The target is an AimR family pheromone receptor from Bacillus, or possibly one domain of it. Receptors of this family help phages choose between lysis and lysogeny. The site is a mostly helical surface of aromatic and aliphatic side chains, interspersed with lysines.

Target sequence: MCGKALLYIVTGEKEKAATILRKYEKENGSLSPMKLCYLGIALEDRKLLEKSIELFYSQGCKFYSYLPRKILVYINKNGIIYKGDTK

Starting minibinder, 63 residues: MRNLVRRVVKRLLSKHGIYSPIFTMFVVEVILDRVEELAERNGSFPSDSTVIRIIEKFISDIL

The binder's second helix lies along target F63, Y66, L67, K70 and Y74. The preceding loop covers target L6 and V10, and the third helix meets target F63 and Y64. All structures and outcomes here are predictions, with no experimental measurements behind them. Each mutant is compared with the baseline, the best design so far.

## Mutant 1: I18Q, F26G, K57E, L63M

In silico, I18Q, F26G, K57E and L63M together should sharply lower affinity. Binder I18 normally rests on target L6 and V10, and binder F26 on target K70, I71 and Y74. The mutant has no reliable pose, plausibly because both patches lose hydrophobic cover.

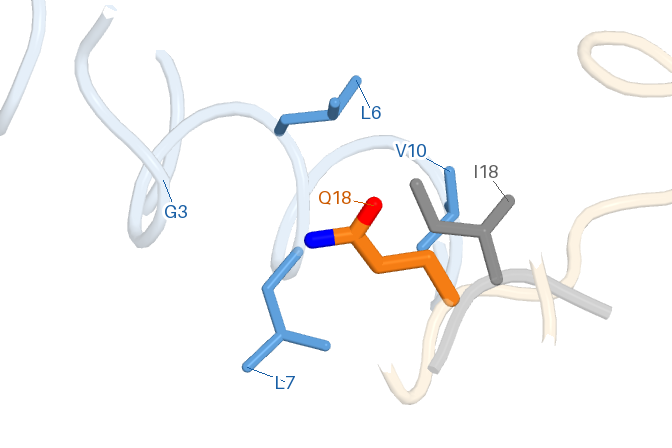
I18Q beside target G3, L6, L7 and V10, with the old side chain gray, the new one orange and target residues blue. Each close-up shows one of several predicted models, with close polar atoms joined by dashes; some don't hold up in repeat predictions, and the text doesn't count them.

## Mutant 2: I18L, F23E, I54V, F58Y

Introduced into the binder, I18L, F23E, I54V and F58Y severely compromise predicted affinity. No convincing complex forms. One suspect is F23E, which puts a charge where a ring lay against the nonpolar target residues L6, V10 and L67.

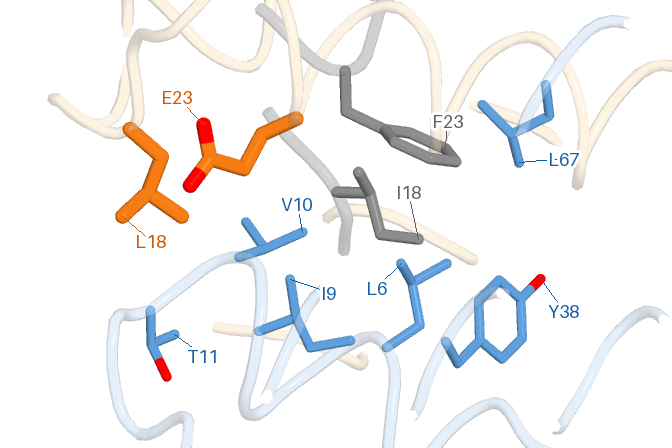
F23E and I18L near target L6, V10, Y38 and L67.

## Mutant 3: R41E, L63A

The R41E, L63A form is predicted to grip the target more tightly and becomes the baseline. Binder position 63 trades packing against target G3 for a hydrogen bond between their backbones. Position 41 has no lasting contact either way, though its charge reversal could also contribute.

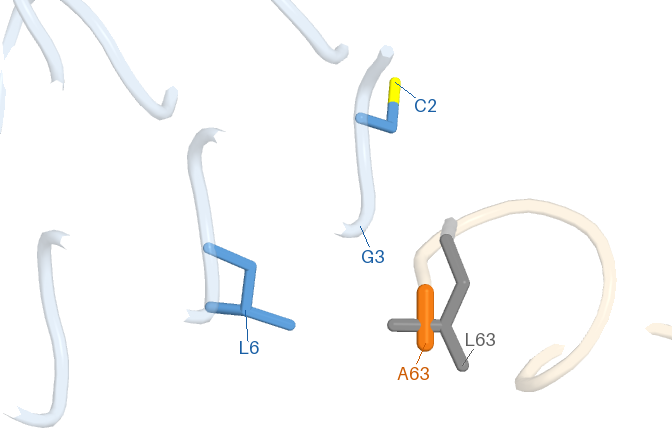
L63A beside target C2, G3 and L6.

## Mutant 4: F23L

In silico, F23L should greatly lower affinity. Leucine still touches target L6 and V10 but falls short of L67, and binder I22 leaves target Y74. A short, branched side chain may fit this spot poorly, though the lost contacts alone need not explain so large a drop.

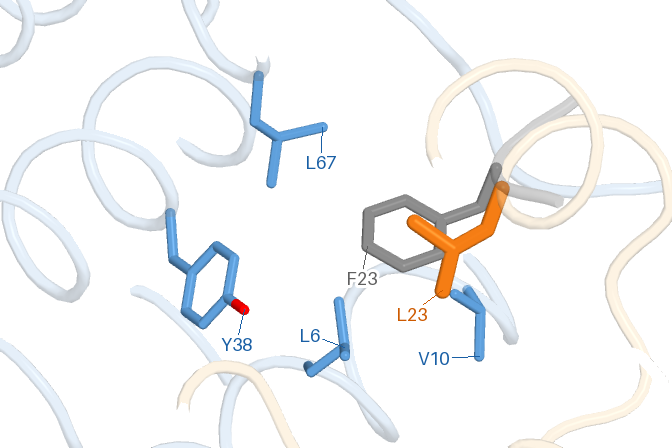
F23L among target L6, V10, Y38 and L67.

## Mutant 5: F23I, I31D

Introducing F23I and I31D badly compromises modelled affinity. The binder finds no dependable pose. Isoleucine puts another branched side chain at position 23, while aspartate brings a charge to where binder I31 met target F63. Either could be responsible.

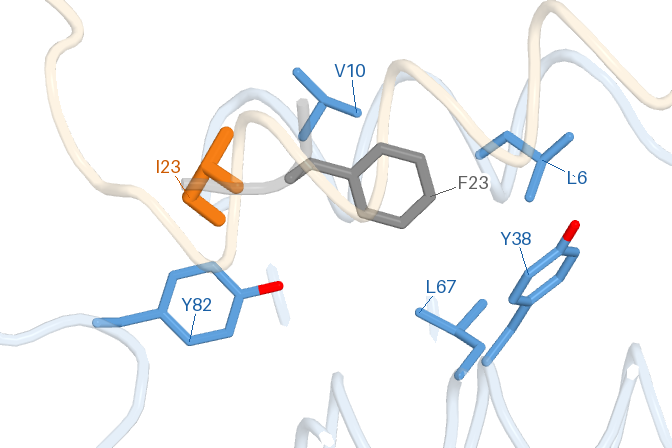
F23I near target L6, V10, Y38, L67 and Y82.

## Mutant 6: E37D

The E37D form is expected to grip more tightly and is carried forward. Aspartate keeps the salt bridge to target K62 and the hydrogen bond to target Y66, and now also nestles against that tyrosine. Binder I22 gains a backbone hydrogen bond to target D85. The shorter acid may let the helix sit closer.

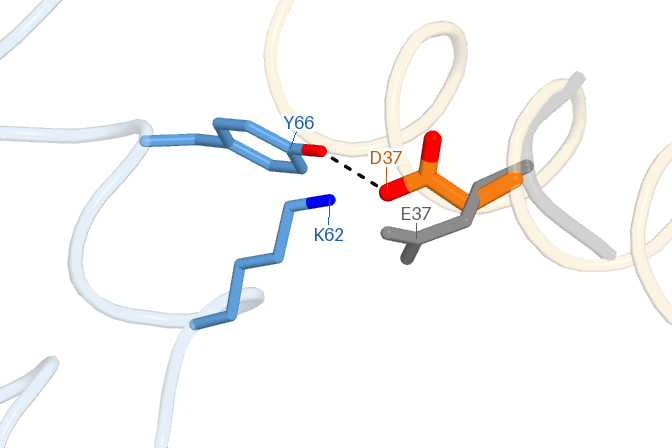
E37D beside target K62 and Y66.

## Mutant 7: F58Y

In silico, F58Y should leave affinity about the same, so the baseline stands. The ring still meets target F63 and Y64, which may be why it is tolerated. It loses target L67, and binder S20 loses a hydrogen bond to target Y82.

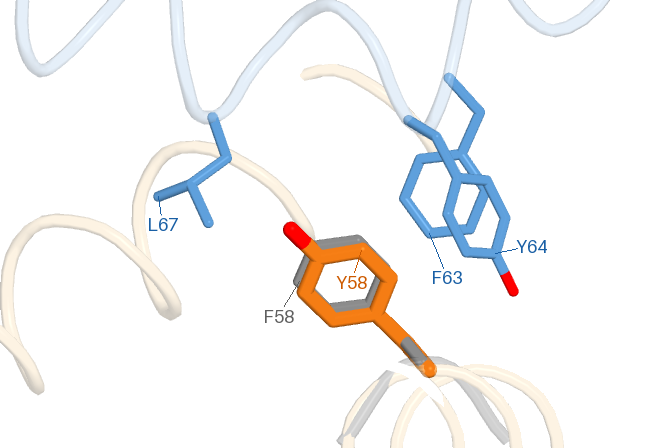
F58Y beside target F63, Y64 and L67.

## Mutant 8: R34N

Introduced alone, R34N gives a much weaker predicted affinity. Both side chains touch target F63, but binder S20 and I22 lose contact with target Y82, and binder D37 stops packing against target Y66. Asparagine is shorter and a poorer helix former, so it may unsettle the whole helix.

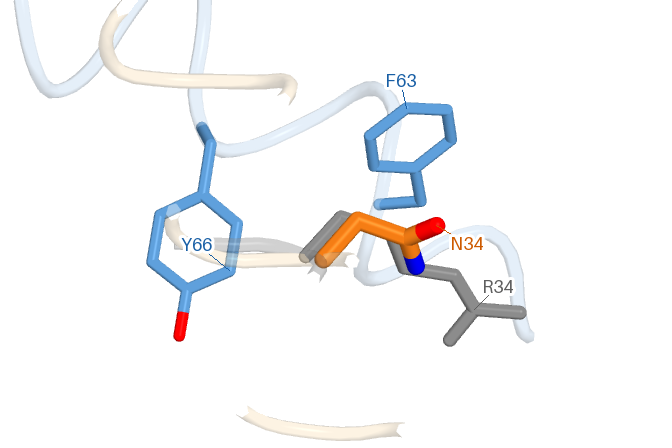
R34N beside target F63 and Y66.

## Mutant 9: I22A, I31L, D37S, F58G

The I22A, I31L, D37S, F58G form is modelled to grip far less tightly. It cannot be placed with confidence. The mutations trim the side chain facing target Y74 and Y82, remove the charge paired with target K62 and delete the ring against target F63 and Y64, so blame may be shared.

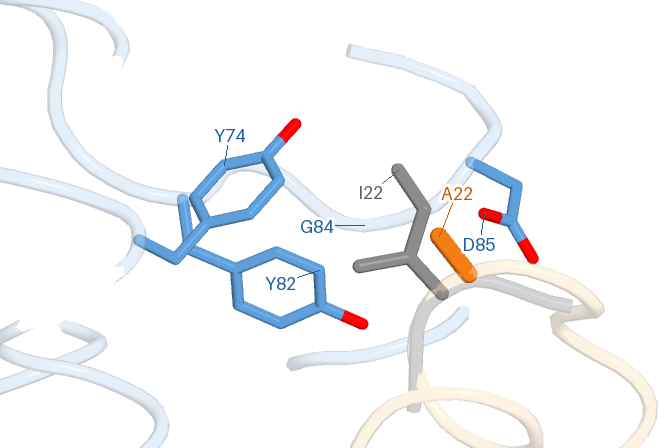
I22A, overlaid on the baseline pose, near target Y74, Y82, G84 and D85.

## Mutant 10: V30Y, D33E

In silico, V30Y with D33E should lower affinity steeply. No clear binding mode emerges. Binder V30 sits among target F63, Y66 and L67, where tyrosine probably lacks room. D33E preserves the charge facing target K70 and looks the milder change.

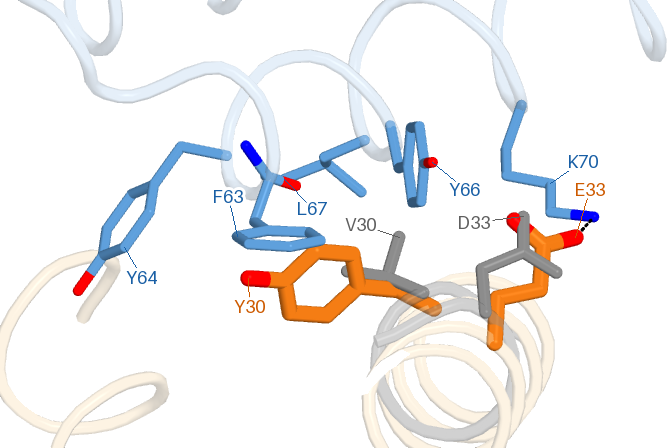
V30Y and D33E near target F63, Y66, L67 and K70.

## Mutant 11: H16N, M25E, F26L, D37E

Together, H16N, M25E, F26L and D37E compromise computed affinity. Binder L26 keeps target K70 but loses I71 and Y74, suggesting that it cannot span the patch as a ring does. D37E undoes the contacts gained in mutant 6, while binder positions 16 and 25 give up only glancing ones.

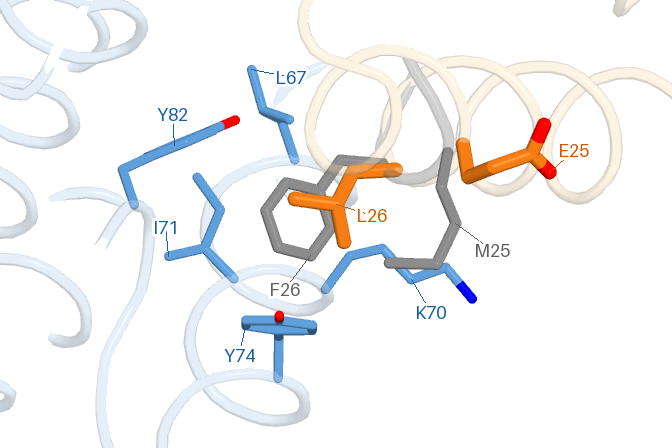
F26L and M25E near target K70, I71 and Y74.

## Mutant 12: H16K, E29R, D33I, F58Y

The H16K, E29R, D33I, F58Y form is predicted to hold the target far more loosely. Its pose is uncertain. F58Y alone was tolerated, so suspicion falls on removing both acids beside target K70, which sacrifices a salt bridge and brings in a potentially repulsive arginine.

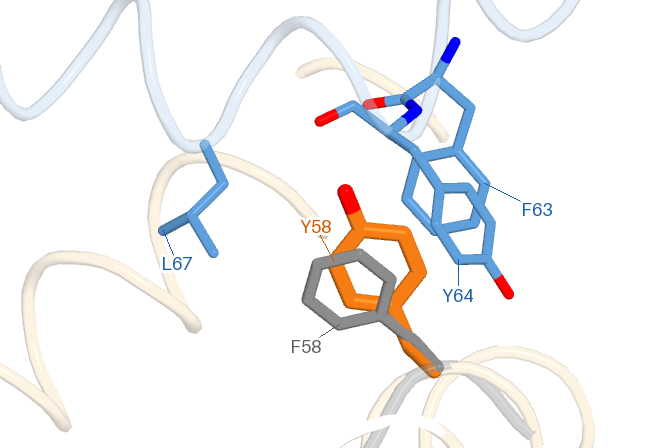
F58Y, overlaid on the baseline pose, beside target F63, Y64 and L67.

## Mutant 13: F23M, D33E

In silico, F23M with D33E should not appreciably alter affinity, and the baseline stays. Binder E33 keeps the salt bridge to target K70, though binder D37 loses its bridge to target K62. Methionine touches target L6 and V10 and misses L67, just as leucine did, so its flexible, unbranched shape may explain why it fares better.

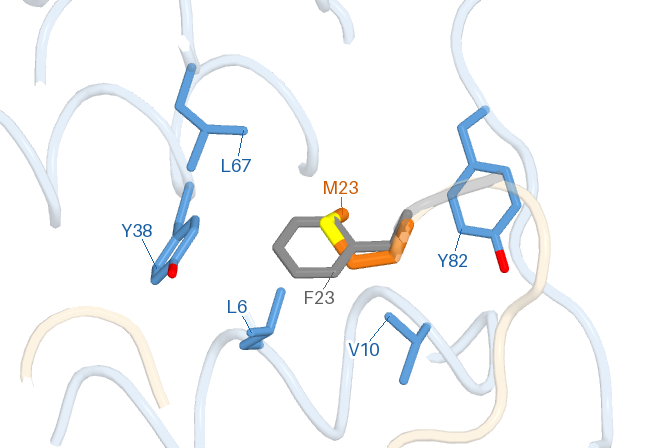
F23M near target L6, V10, Y38, L67 and Y82.

## Mutant 14: I22L, F23M, D33E, T50K

Introduced together, I22L, F23M, D33E and T50K improve predicted affinity, and all join the baseline. Binder L22 and F26 now reach target I81, and binder M23 adds packing and a backbone hydrogen bond to target Y82. Contacts with target D85 and the bridge to target K62 disappear.

Only I22L and T50K separate this from mutant 13. Binder position 50 makes no stable target contact, so I22L is the likelier contributor, though it is not isolated.

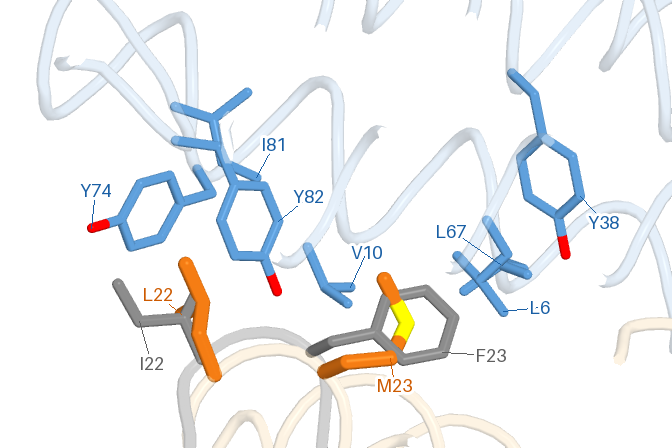
F23M and I22L near target L6, V10, Y74, I81 and Y82.

## Mutant 15: I18V, S20L, F26L, I62W

The I18V, S20L, F26L, I62W form is expected to grip far less tightly. No trustworthy pose remains. Binder positions 18 and 26 shrink, position 20 loses a hydroxyl suited to bonding with target Y82, and tryptophan may crowd target M34 and L67.

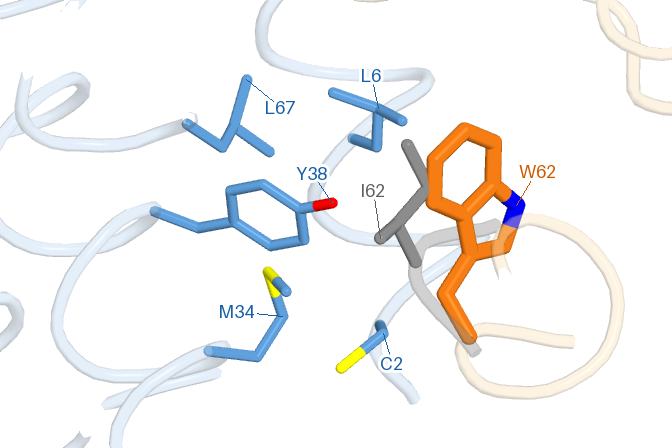
I62W, overlaid on the baseline pose, near target M34, Y38 and L67.

## Mutant 16: E29R, R34M, D61A, I62L

In silico, E29R, R34M, D61A and I62L should cut affinity sharply. The complex is too uncertain to reveal a cause. Alanine cannot make binder D61's hydrogen bond to target Y64, and E29R again places a positive charge near target K70.

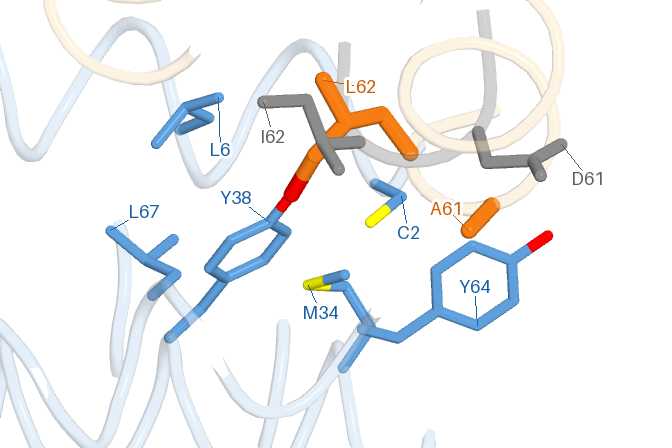
I62L and D61A near target M34, Y38, Y64 and L67.

## Mutant 17: L22V

Introducing L22V weakens predicted affinity. Valine keeps target Y82 but loses Y74 and I81. Binder M23 also loses its hydrogen bond to target Y82, and binder F26 leaves target I81. New contacts elsewhere, including binder M25 with target Y74, apparently cannot make up for the shorter reach.

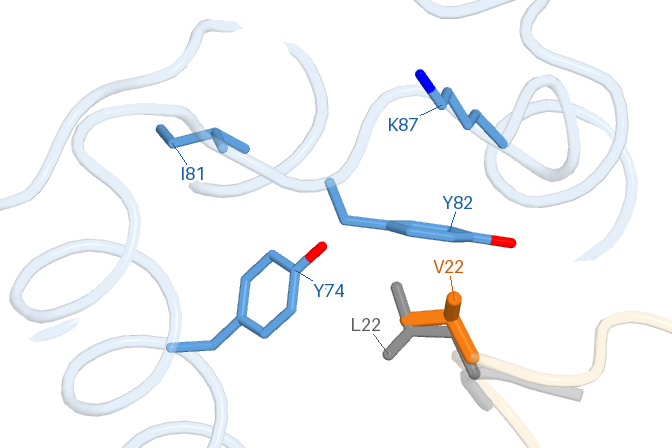
L22V beside target Y74, I81, Y82 and K87.

## Mutant 18: I18Y

The I18Y form is computed to grip much less tightly. Tyrosine gains a hydrogen bond to the backbone of target G3 but leaves target V10, and binder S20, L22 and M23 each lose an interaction with target Y82. The bulky ring may lever this stretch out of place.

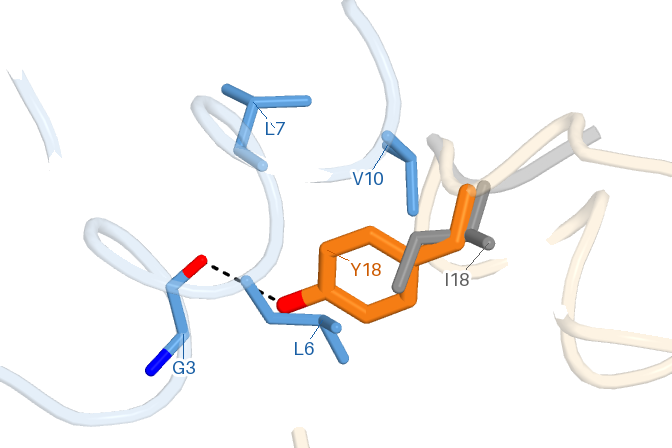
I18Y beside target G3, L6, L7 and V10.

## What this target wants

The best design is mutant 14: MRNLVRRVVKRLLSKHGIYSPLMTMFVVEVILERVEDLAEENGSFPSDSKVIRIIEKFISDIA

It carries I22L, F23M, D33E, E37D, R41E, T50K and L63A, and is predicted to bind far better than the starting design.

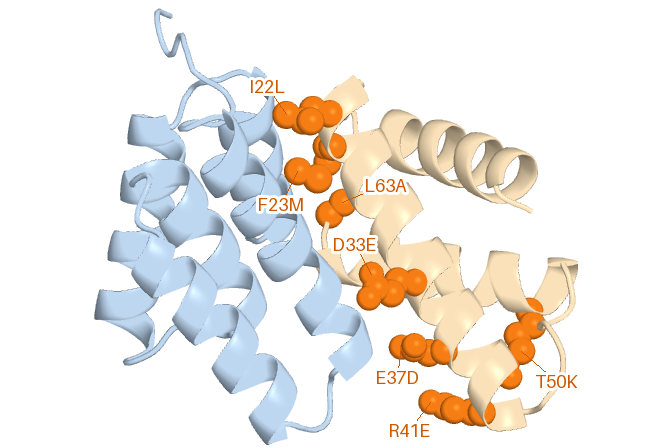
The final complex, with the target pale blue, the binder pale orange and side chains that differ from the start as orange spheres.

The predictions favor a hydrophobic face with closely fitted side chains. Binder I18 and M23 cover target L6 and V10, with phenylalanine also workable at position 23. Binder L22 and F26 span target Y74 and I81, while binder S20, L22 and M23 engage target Y82. Around target F63, the favored binder has a compact V30, a long R34, nonpolar I31 and I54, and an aromatic ring at position 58.

Polar contacts complete the fit. The models favor an acid at binder position 33 for target K70, and aspartate at 37 for target Y66. At the binder's tail, D61 hydrogen bonds to target Y64, while I62 and A63 make backbone hydrogen bonds to target Y38 and G3.

The clearest things to avoid, each unfavorable alone in the predictions, are tyrosine at binder position 18, valine at 22, leucine at 23 and asparagine at 34. Combined mutations argue more tentatively against charges in the hydrophobic face, shrinking F26, adding bulk at 30 or 62, and placing positive charge beside target K70.